# Reading a minibinder's interface with cytidine deaminase

The surface that this minibinder covers on bacterial cytidine deaminase consists of a helix near the start of the chain and a neighboring pair of strands joined by a short loop. It mixes hydrophobic side chains with polar groups and exposed backbone.

Target sequence: MAQLDVNTLIGAAIAARNLAYAPYSRFQVGAAVLSSSGRIFSGGNIENASYPLAMCAERVAIYSAYAAGECELQALAVVTPTSDVASPCGACRQVILELAPHARIILLNLTGAIRYTSPNELLPYGFGPAQLNDQ

Starting binder, 67 residues: SEVLIYANMILIYDNKEVSSETKEEMVSLLPKEPSAERVEKLLSMGEKYGFSEEFLENARILIEILQ

Modelled complex:
């Protein structure tokens, strides 16, 4: 992925953070995915008064790409309002591992600090399709 | 310098006073390898639109690095 494409993807994630629906926590996260066709899908987190129904930004972006038939994801950028660069929550790590297994993961905070990682680094020994087939 | 680039992208998109067209123009001045000339224009736009001292200082530091 060219560096210009990385900056475009990060910009999309930053912009998506401003569209988050986070009235309960005020914790606005933005995310964007790049598919192999060159399309970008983005989203902010979407909270619910019933907290288990909340949807993280990473999943909004990933599911949006899947809903458009774009299932080969090359990169995922996530922007969080934390003092250190935050990692995705466990549920999001599981979704990333299955649905974006080969994506480069790019994590930013609001000061512009950046970290690169991978789905396997985020969730070592994760549960996946191979485990279901071992029945 | 990447930190300052992304920090200023965040400050541009968080601004509630300027149009989306202005935001995109300002972000376009922060390519992978920005020039001092482009960041000087960005600084001027930040001053014109009343951006925070944090934004302006980030731009000044970027200009100094790029000289």
């Amino acid at each position: 992925m060219a560096q210009l494409d990385v900056n475009t993807l990060i910009g999309a994630a930053i912009a998506a953070r401003n569209l988050a629906y986070a009235p309960y926590s005020r914790f606005q996260v933005g995310a964007a995915v790049l598919s192999s066709s060159g399309r970008i899908f983005s989203g902010g987190n979407i909270e619910n008064a019933s907290y288990p129904l909340a949807m993280c930004a990473e999943r909004v972006a990933i599911y949006s790409a899947y809903a458009a038939g774009e299932c080969e994801l090359q990169a995922l950028a996530v922007v969080t309002p934390t003092s250190d660069v935050a990692s995705p929550c466990g549920a999001c790590r599981q979704v990333i591992l299955e649905l974006a297994p080969h994506a480069r993961i790019i994590l930013l905070n609001l000061t512009g600090a950046i970290r690169y990682t991978s789905p396997n680094e985020l969730l070592p020994y994760g549960f996946g399709p191979a485990q279901l087939n071992d029945q | 310098s990447e930190v300052l680039i992304y920090a200023n992208m965040i400050l541009i998109y968080d601004n509630k006073e300027v149009s989306s067209e202005t935001k995109e123009e300002m972000v376009s001045l922060l390519p992978k390898e920005p020039s001092a000339e482009r960041v000087e224009k960005l600084l001027s736009m930040g001053e014109k639109y009343g951006f925070s001292e944090e934004f302006l200082e980030n731009a000044r530091i970027l200009i100094e690095i790029l000289q």

The binder's first helix supplies most of the contacts. All structures and binding effects here are computed estimates that only experiments could confirm.

## Round 1: Y13T

Problem: What does Y13T do to predicted affinity for the target?

Solution: It lowers it. In the binder's first helix, Tyr13 rests against the target's Ile14 and Ala15 and makes a backbone hydrogen bond with its Asn18. The threonine variant has no reliable bound structure, perhaps because so short a side chain cannot cover the same surface. Tyr13 stays.

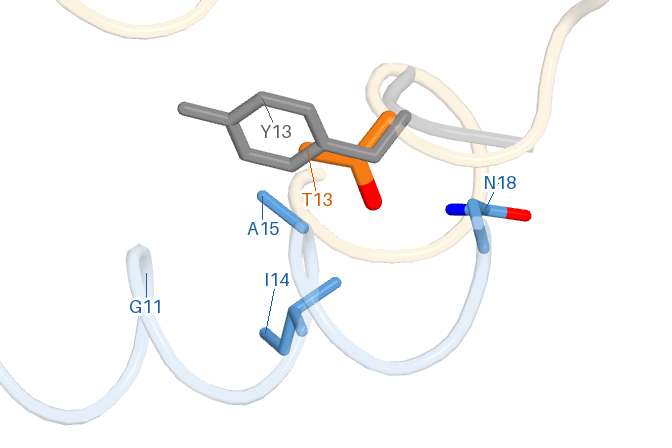
Y13T is laid onto the earlier design's pose, with the old side chain gray, the new one orange, and target residues Gly11, Ile14, Ala15 and Asn18 blue. These views use one predicted model apiece and draw its polar contacts as dashes; the description keeps to bonds found in a majority of the models.

## Round 2: L30N

Problem: If L30N is made, does predicted binding suffer?

Solution: Yes, it suffers. Leu30, in the binder's second helix, only grazes the target's Asn7, so direct contacts do little to explain why the variant cannot be placed with confidence. Leucine may support the binder's own fold better than polar asparagine, and it is retained.

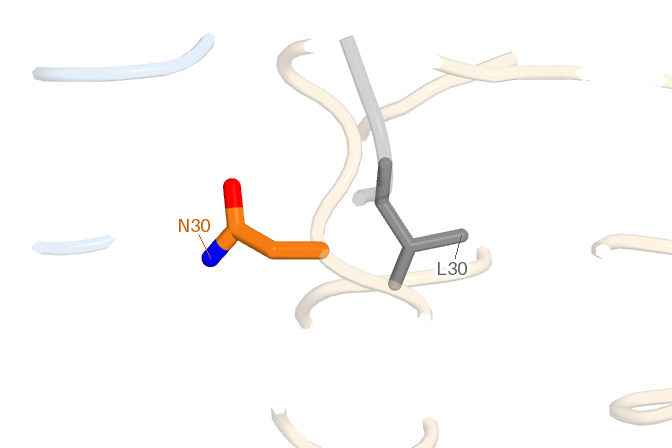
L30N is shown with no target residue near enough to draw.

## Round 3: P31A

Problem: Is the P31A variant expected to bind the target worse?

Solution: No, better. Pro31, in the binder's second helix, hardly reaches the target's Asn7, whereas alanine forms a backbone hydrogen bond with it. Removing proline's rigid ring may let the backbone settle more favorably.

Elsewhere, the binder's Tyr6 trades packing against the target's Gly112 for packing against Asn7, and the binder's Asp14 loses its hydrogen bond to the target's Asn18. P31A is carried forward.

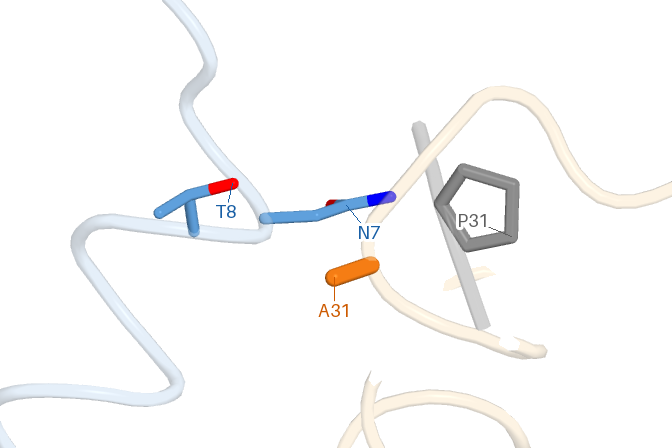
P31A appears beside target residues Asn7 and Thr8, with the old binder laid onto the new pose.

## Round 4: Y13W

Problem: Is the Y13W variant worth pursuing for binding?

Solution: No, it is predicted to bind far worse than the best design so far. Tryptophan is also aromatic, yet no dependable complex emerges. Its larger ring system may not fit where tyrosine lies against the target's Ile14 and Ala15, which suggests that aromatic character alone is not enough.

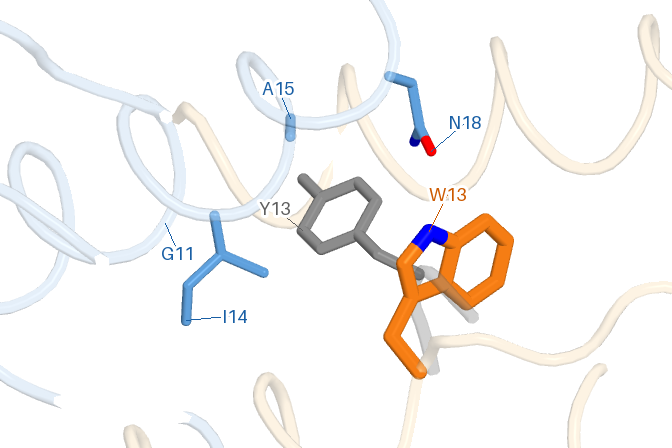
Y13W is shown with target residues Gly11, Ile14, Ala15 and Asn18.

## Round 5: Y13R

Problem: Would the Y13R variant bind less well than the best design so far?

Solution: Yes, far less well in the prediction, and its placement is uncertain. Flexible, charged arginine is probably a poor substitute for a flat ring against the target's nonpolar Ile14 and Ala15. With smaller, bulkier and charged replacements all falling behind, tyrosine's particular shape seems to matter.

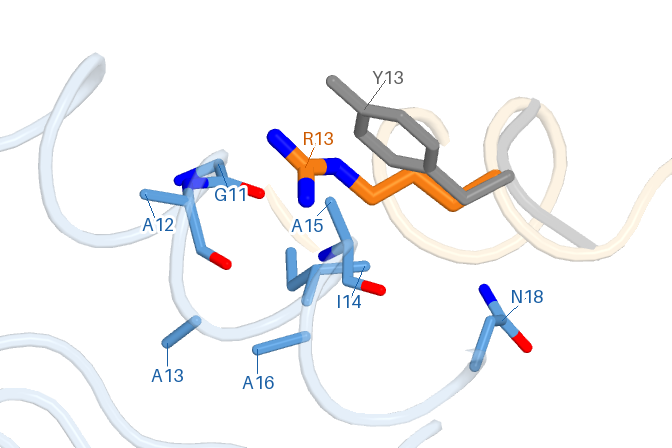
Y13R is laid onto the earlier design's pose among target residues Gly11, Ala12, Ala13, Ile14, Ala15, Ala16 and Asn18.

## Round 6: E2I

Problem: How does E2I affect computed affinity?

Solution: It lowers it sharply. Glu2, at the start of the binder's first helix, hydrogen bonds to the target's Tyr116. Isoleucine's side chain cannot make that bond, and the variant has no convincing bound arrangement. This end of the helix may prefer a polar residue, and the mutation is dropped.

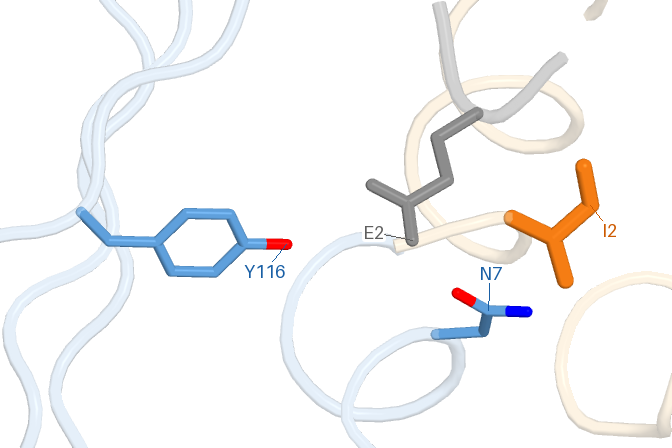
E2I is laid onto the earlier design's pose near target residues Asn7 and Tyr116.

## Round 7: A7R

Problem: If A7R is made, does binding to the target suffer?

Solution: No, predicted binding improves greatly. Ala7, in the binder's first helix, only brushes the target's Thr111 and Gly112. Arginine reaches the target's loop, lying against Thr111 and hydrogen bonding to the backbone of Leu110.

A long side chain tipped with hydrogen bond donors suits exposed backbone carbonyls, which plausibly explains the gain. Although the binder's Ala31 loses its backbone hydrogen bond to the target's Asn7, this variant becomes the best design so far.

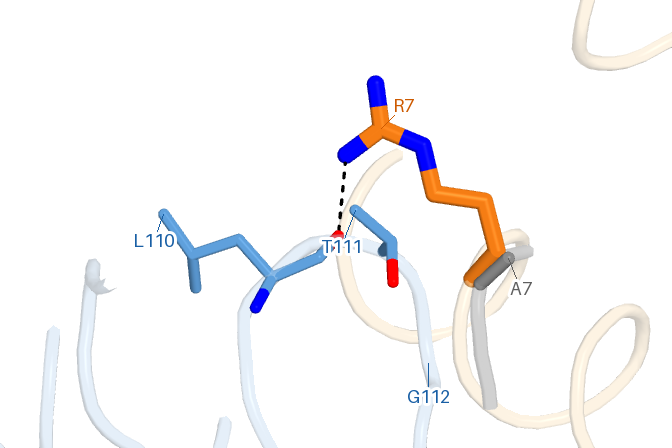
A7R is shown with target residues Leu110, Thr111 and Gly112.

## Round 8: E2Q, V3Q and K32N

Problem: Is a variant combining E2Q, V3Q and K32N going to bind worse?

Solution: No, it is predicted to bind better. In the binder's first helix, Val3 sits against the target's Gly112. Glutamine keeps that contact, extends to Ala113, and hydrogen bonds to both the backbone and side chain of Thr111.

The binder's Glu2 by now only skims the target's Gln3, Ile114 and Tyr116, and its replacement is similarly peripheral. Asn32, in a binder loop, meets the target's Leu4 as lysine does, while the binder's Met9 loses its packing against the target's Asn7. The new bonds make V3Q a plausible contributor, but this round cannot separate the mutations. All three are carried forward.

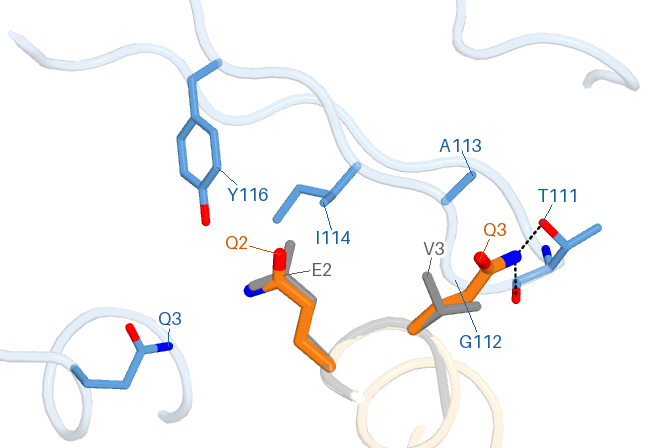
V3Q and E2Q appear with target residues Gln3, Thr111, Gly112, Ala113, Ile114 and Tyr116.

## Round 9: L56I

Problem: Is the L56I variant worth pursuing?

Solution: Not for binding, which is predicted to stay about the same. Position 56 lies in the binder's fourth helix, where neither of these similar hydrophobic residues makes lasting contact with the target. The best design so far keeps leucine.

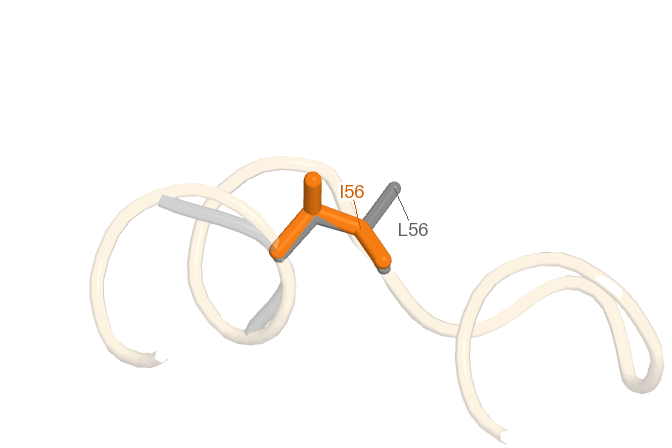
L56I is shown with no target residue within drawing range.

## Round 10: R7S

Problem: Would the R7S variant bind less well than the best design so far?

Solution: Yes, its modelled binding is much weaker. Serine gives up arginine's hydrogen bond to the backbone of the target's Leu110 and, like the original alanine, makes only glancing contact with Thr111 and Gly112. Polarity apparently helps little without reach, so Arg7 stays.

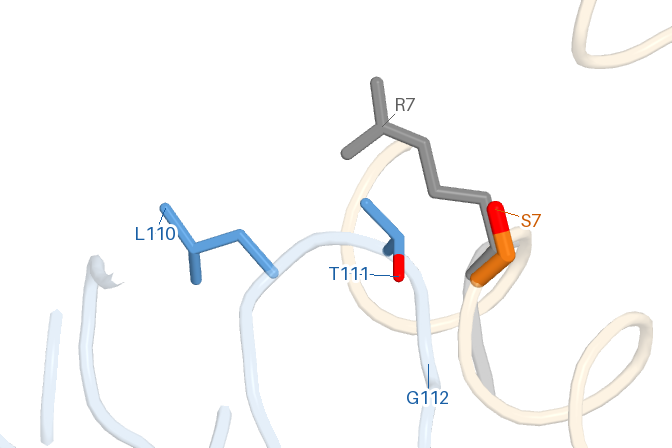
R7S is shown beside target residues Leu110, Thr111 and Gly112.

## Round 11: Q3S

Problem: What does Q3S do to predicted affinity?

Solution: It lowers it. Serine still rests against the target's Gly112, but the hydrogen bonds to Thr111 and the packing against Ala113 disappear. This single mutation supports a role for the binder's Gln3, whose longer side chain seems to span a gap that serine cannot. Glutamine is retained.

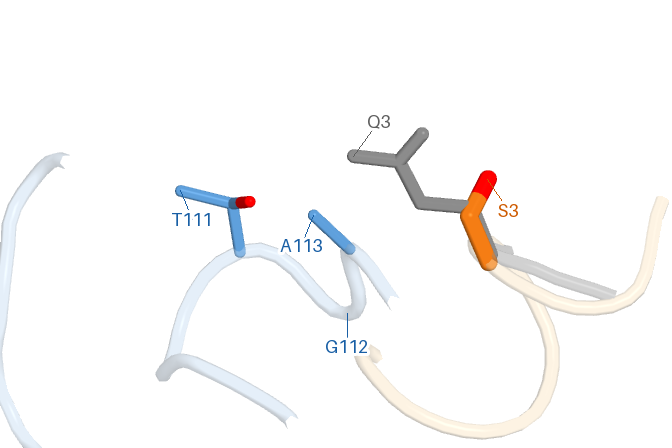
Q3S appears with target residues Thr111, Gly112 and Ala113.

## Round 12: D14N

Problem: If D14N is made, is binding expected to suffer?

Solution: Yes, severely. Asp14, in the binder's first helix, forms a salt bridge with the target's Arg17. Asparagine is similar in size but neutral, and makes only faint contact with Arg17 and Asn18, so the lost charge is the likely cause. The target's Asn7 gains packing from the binder's Met9 and a backbone hydrogen bond with the binder's Leu30, but these do not compensate.

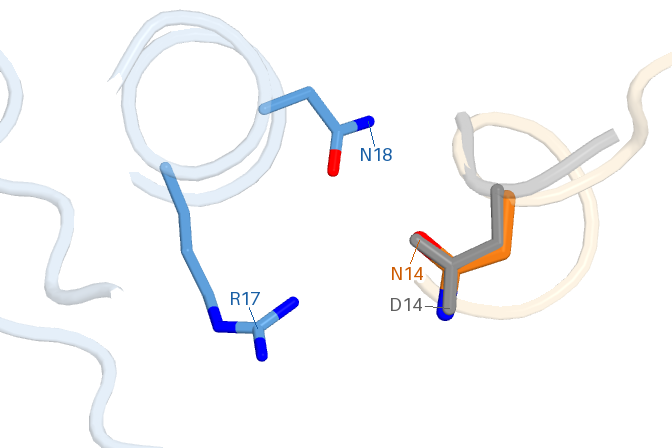
D14N is shown with target residues Arg17 and Asn18.

## Round 13: A31D

Problem: Is the A31D variant predicted to bind the target worse?

Solution: Yes, worse. In the best design so far, Ala31 again has its backbone hydrogen bond to the target's Asn7 and also nestles against it. Aspartate instead makes a backbone hydrogen bond with the target's Thr8, and the binder's Glu33 gains contact with the target's Leu4. The larger, charged side chain may disturb the close fit at Asn7, and alanine stays.

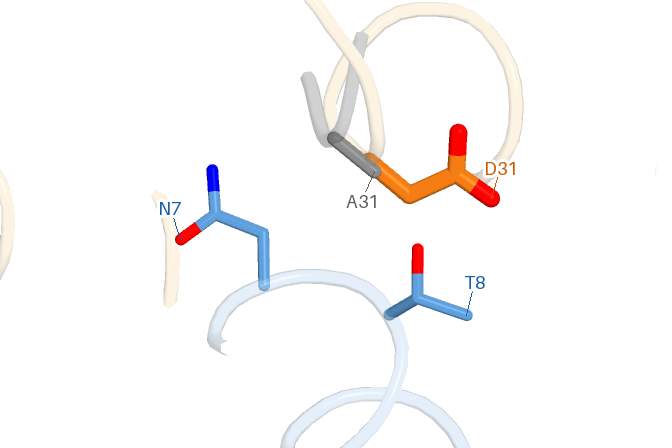
A31D appears beside target residues Asn7 and Thr8.

## Round 14: I10D

Problem: Does the I10D variant merit pursuing for binding?

Solution: No, its computed binding is far worse. The binder's Ile10, in the first helix, lies against the target's Ile14 and Leu110, where helix meets loop. With aspartate, no trustworthy complex is predicted. Burying a charge against this hydrophobic patch is probably costly, as is losing isoleucine's packing.

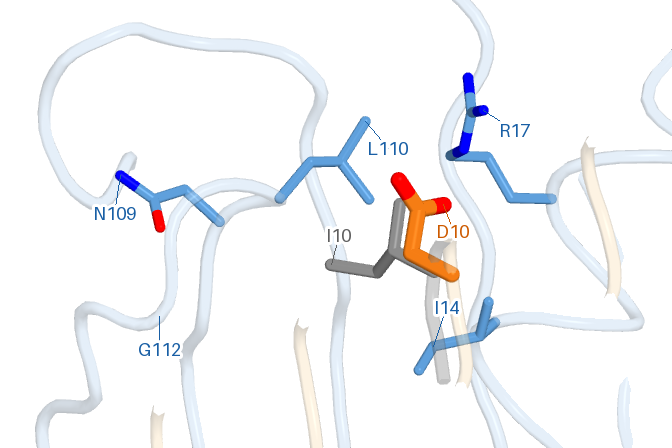
I10D is shown with target residues Ile14, Arg17, Asn109, Leu110 and Gly112.

## Round 15: Q3T, R7H and A31F

Problem: Would a variant with Q3T, R7H and A31F bind less well than the best design so far?

Solution: Yes, it is expected to bind far less well. The binder's Thr3 touches the target's Gly112 but lacks glutamine's bonds to Thr111 and contact with Ala113. Its His7 lies against the target's Thr111 without bonding to Leu110. Its Phe31 presses on the target's Leu4 and Asn7 but loses the backbone hydrogen bond.

Each position keeps some packing while shedding hydrogen bonding, which may explain the decline. No single mutation can be blamed, and none is kept.

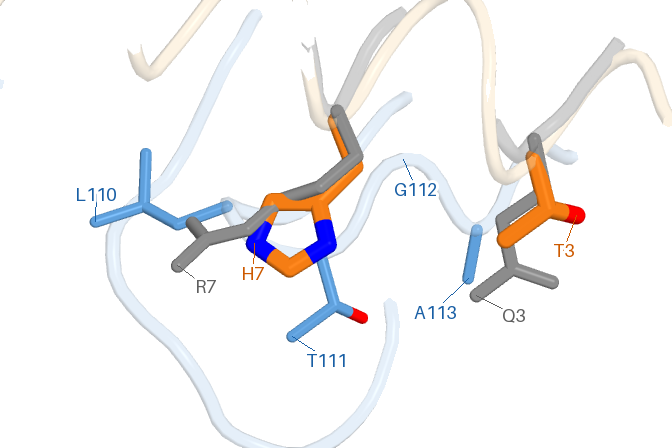
Q3T and R7H appear with target residues Leu110, Thr111, Gly112 and Ala113.

## Round 16: D14P

Problem: What effect does D14P have on modelled affinity?

Solution: It lowers it greatly, and the variant's position on the target is uncertain. Proline cannot form aspartate's salt bridge with the target's Arg17 and may also distort the binder's first helix. Together with D14N, this points to a need for negative charge here.

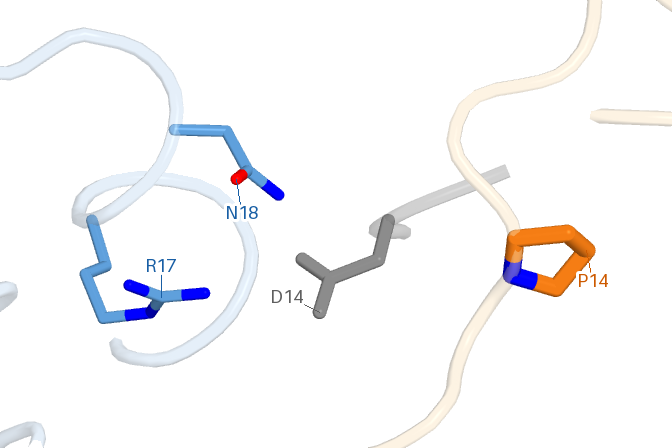
D14P is laid onto the earlier design's pose beside target residues Arg17 and Asn18.

## Round 17: A31K

Problem: If A31K is made, does predicted binding suffer?

Solution: Yes, it does. Lysine leans on the target's Thr8, giving up alanine's packing and backbone hydrogen bond at Asn7. The binder's Tyr6 also loses a hydrogen bond to the target's Gln3, and the binder's Tyr13 loses its backbone bond with the target's Asn18. Since either charge at position 31 fares worse, a small neutral residue seems to fit better. Alanine is retained.

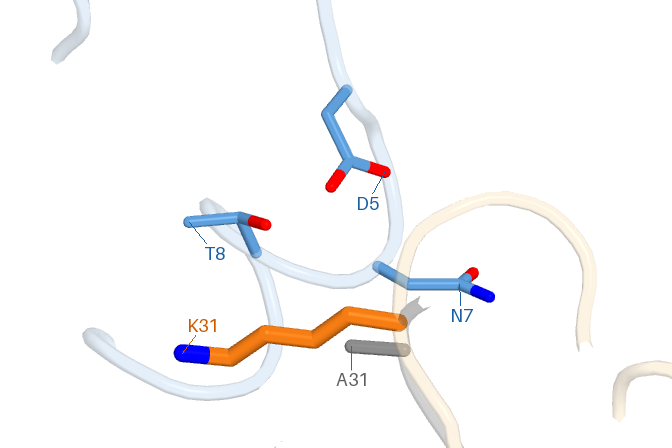
A31K is shown with target residues Asp5, Asn7 and Thr8.

## What the target wants from a binder

The best design overall comes from round 8. It carries E2Q, V3Q, A7R, P31A and K32N, has a confidently modelled interface, and is predicted to bind far better than the starting binder.

Final sequence: SQQLIYRNMILIYDNKEVSSETKEEMVSLLANEPSAERVEKLLSMGEKYGFSEEFLENARILIEILQ

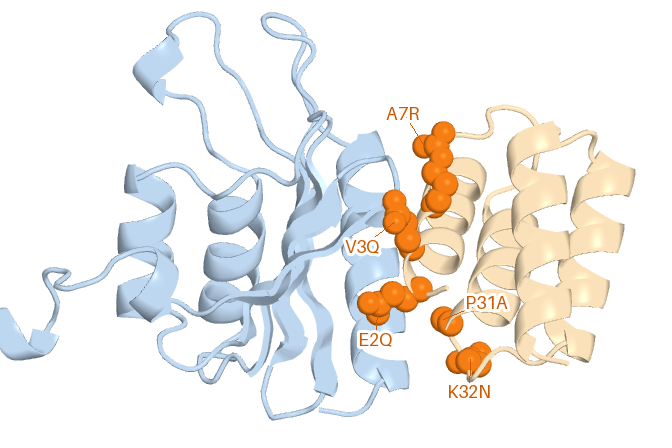
The whole final complex shows the target in pale blue and the binder in pale orange, with side chains that differ from the start as orange spheres.

The predictions favor a binder helix with a hydrophobic central face. Its Tyr6 lies against the target's Asn7, Ile10, Leu108 and Ile114, while its Met9 and Ile10 cover the target's Ile14, with the isoleucine also reaching Leu110. Its Tyr13 lies along the target's Gly11, Ile14 and Ala15. Mutations support the choice of isoleucine at position 10 and tyrosine at 13, whereas the roles of Tyr6 and Met9 rest on modelled contacts alone.

Around that face, the predictions favor long hydrogen bonding side chains, the binder's Gln3 and Arg7, reaching the target's loop at Leu110 and Thr111. They also favor a negative charge at binder position 14 opposite the target's Arg17, and a small alanine at 31 beside the target's Asn7. They weigh against shortening the side chains at binder positions 3 and 7, removing the charge at 14, placing a charge at 10, 13 or 31, or replacing Tyr13 with threonine or tryptophan. Isoleucine at position 2 and asparagine at 30 are also disfavored.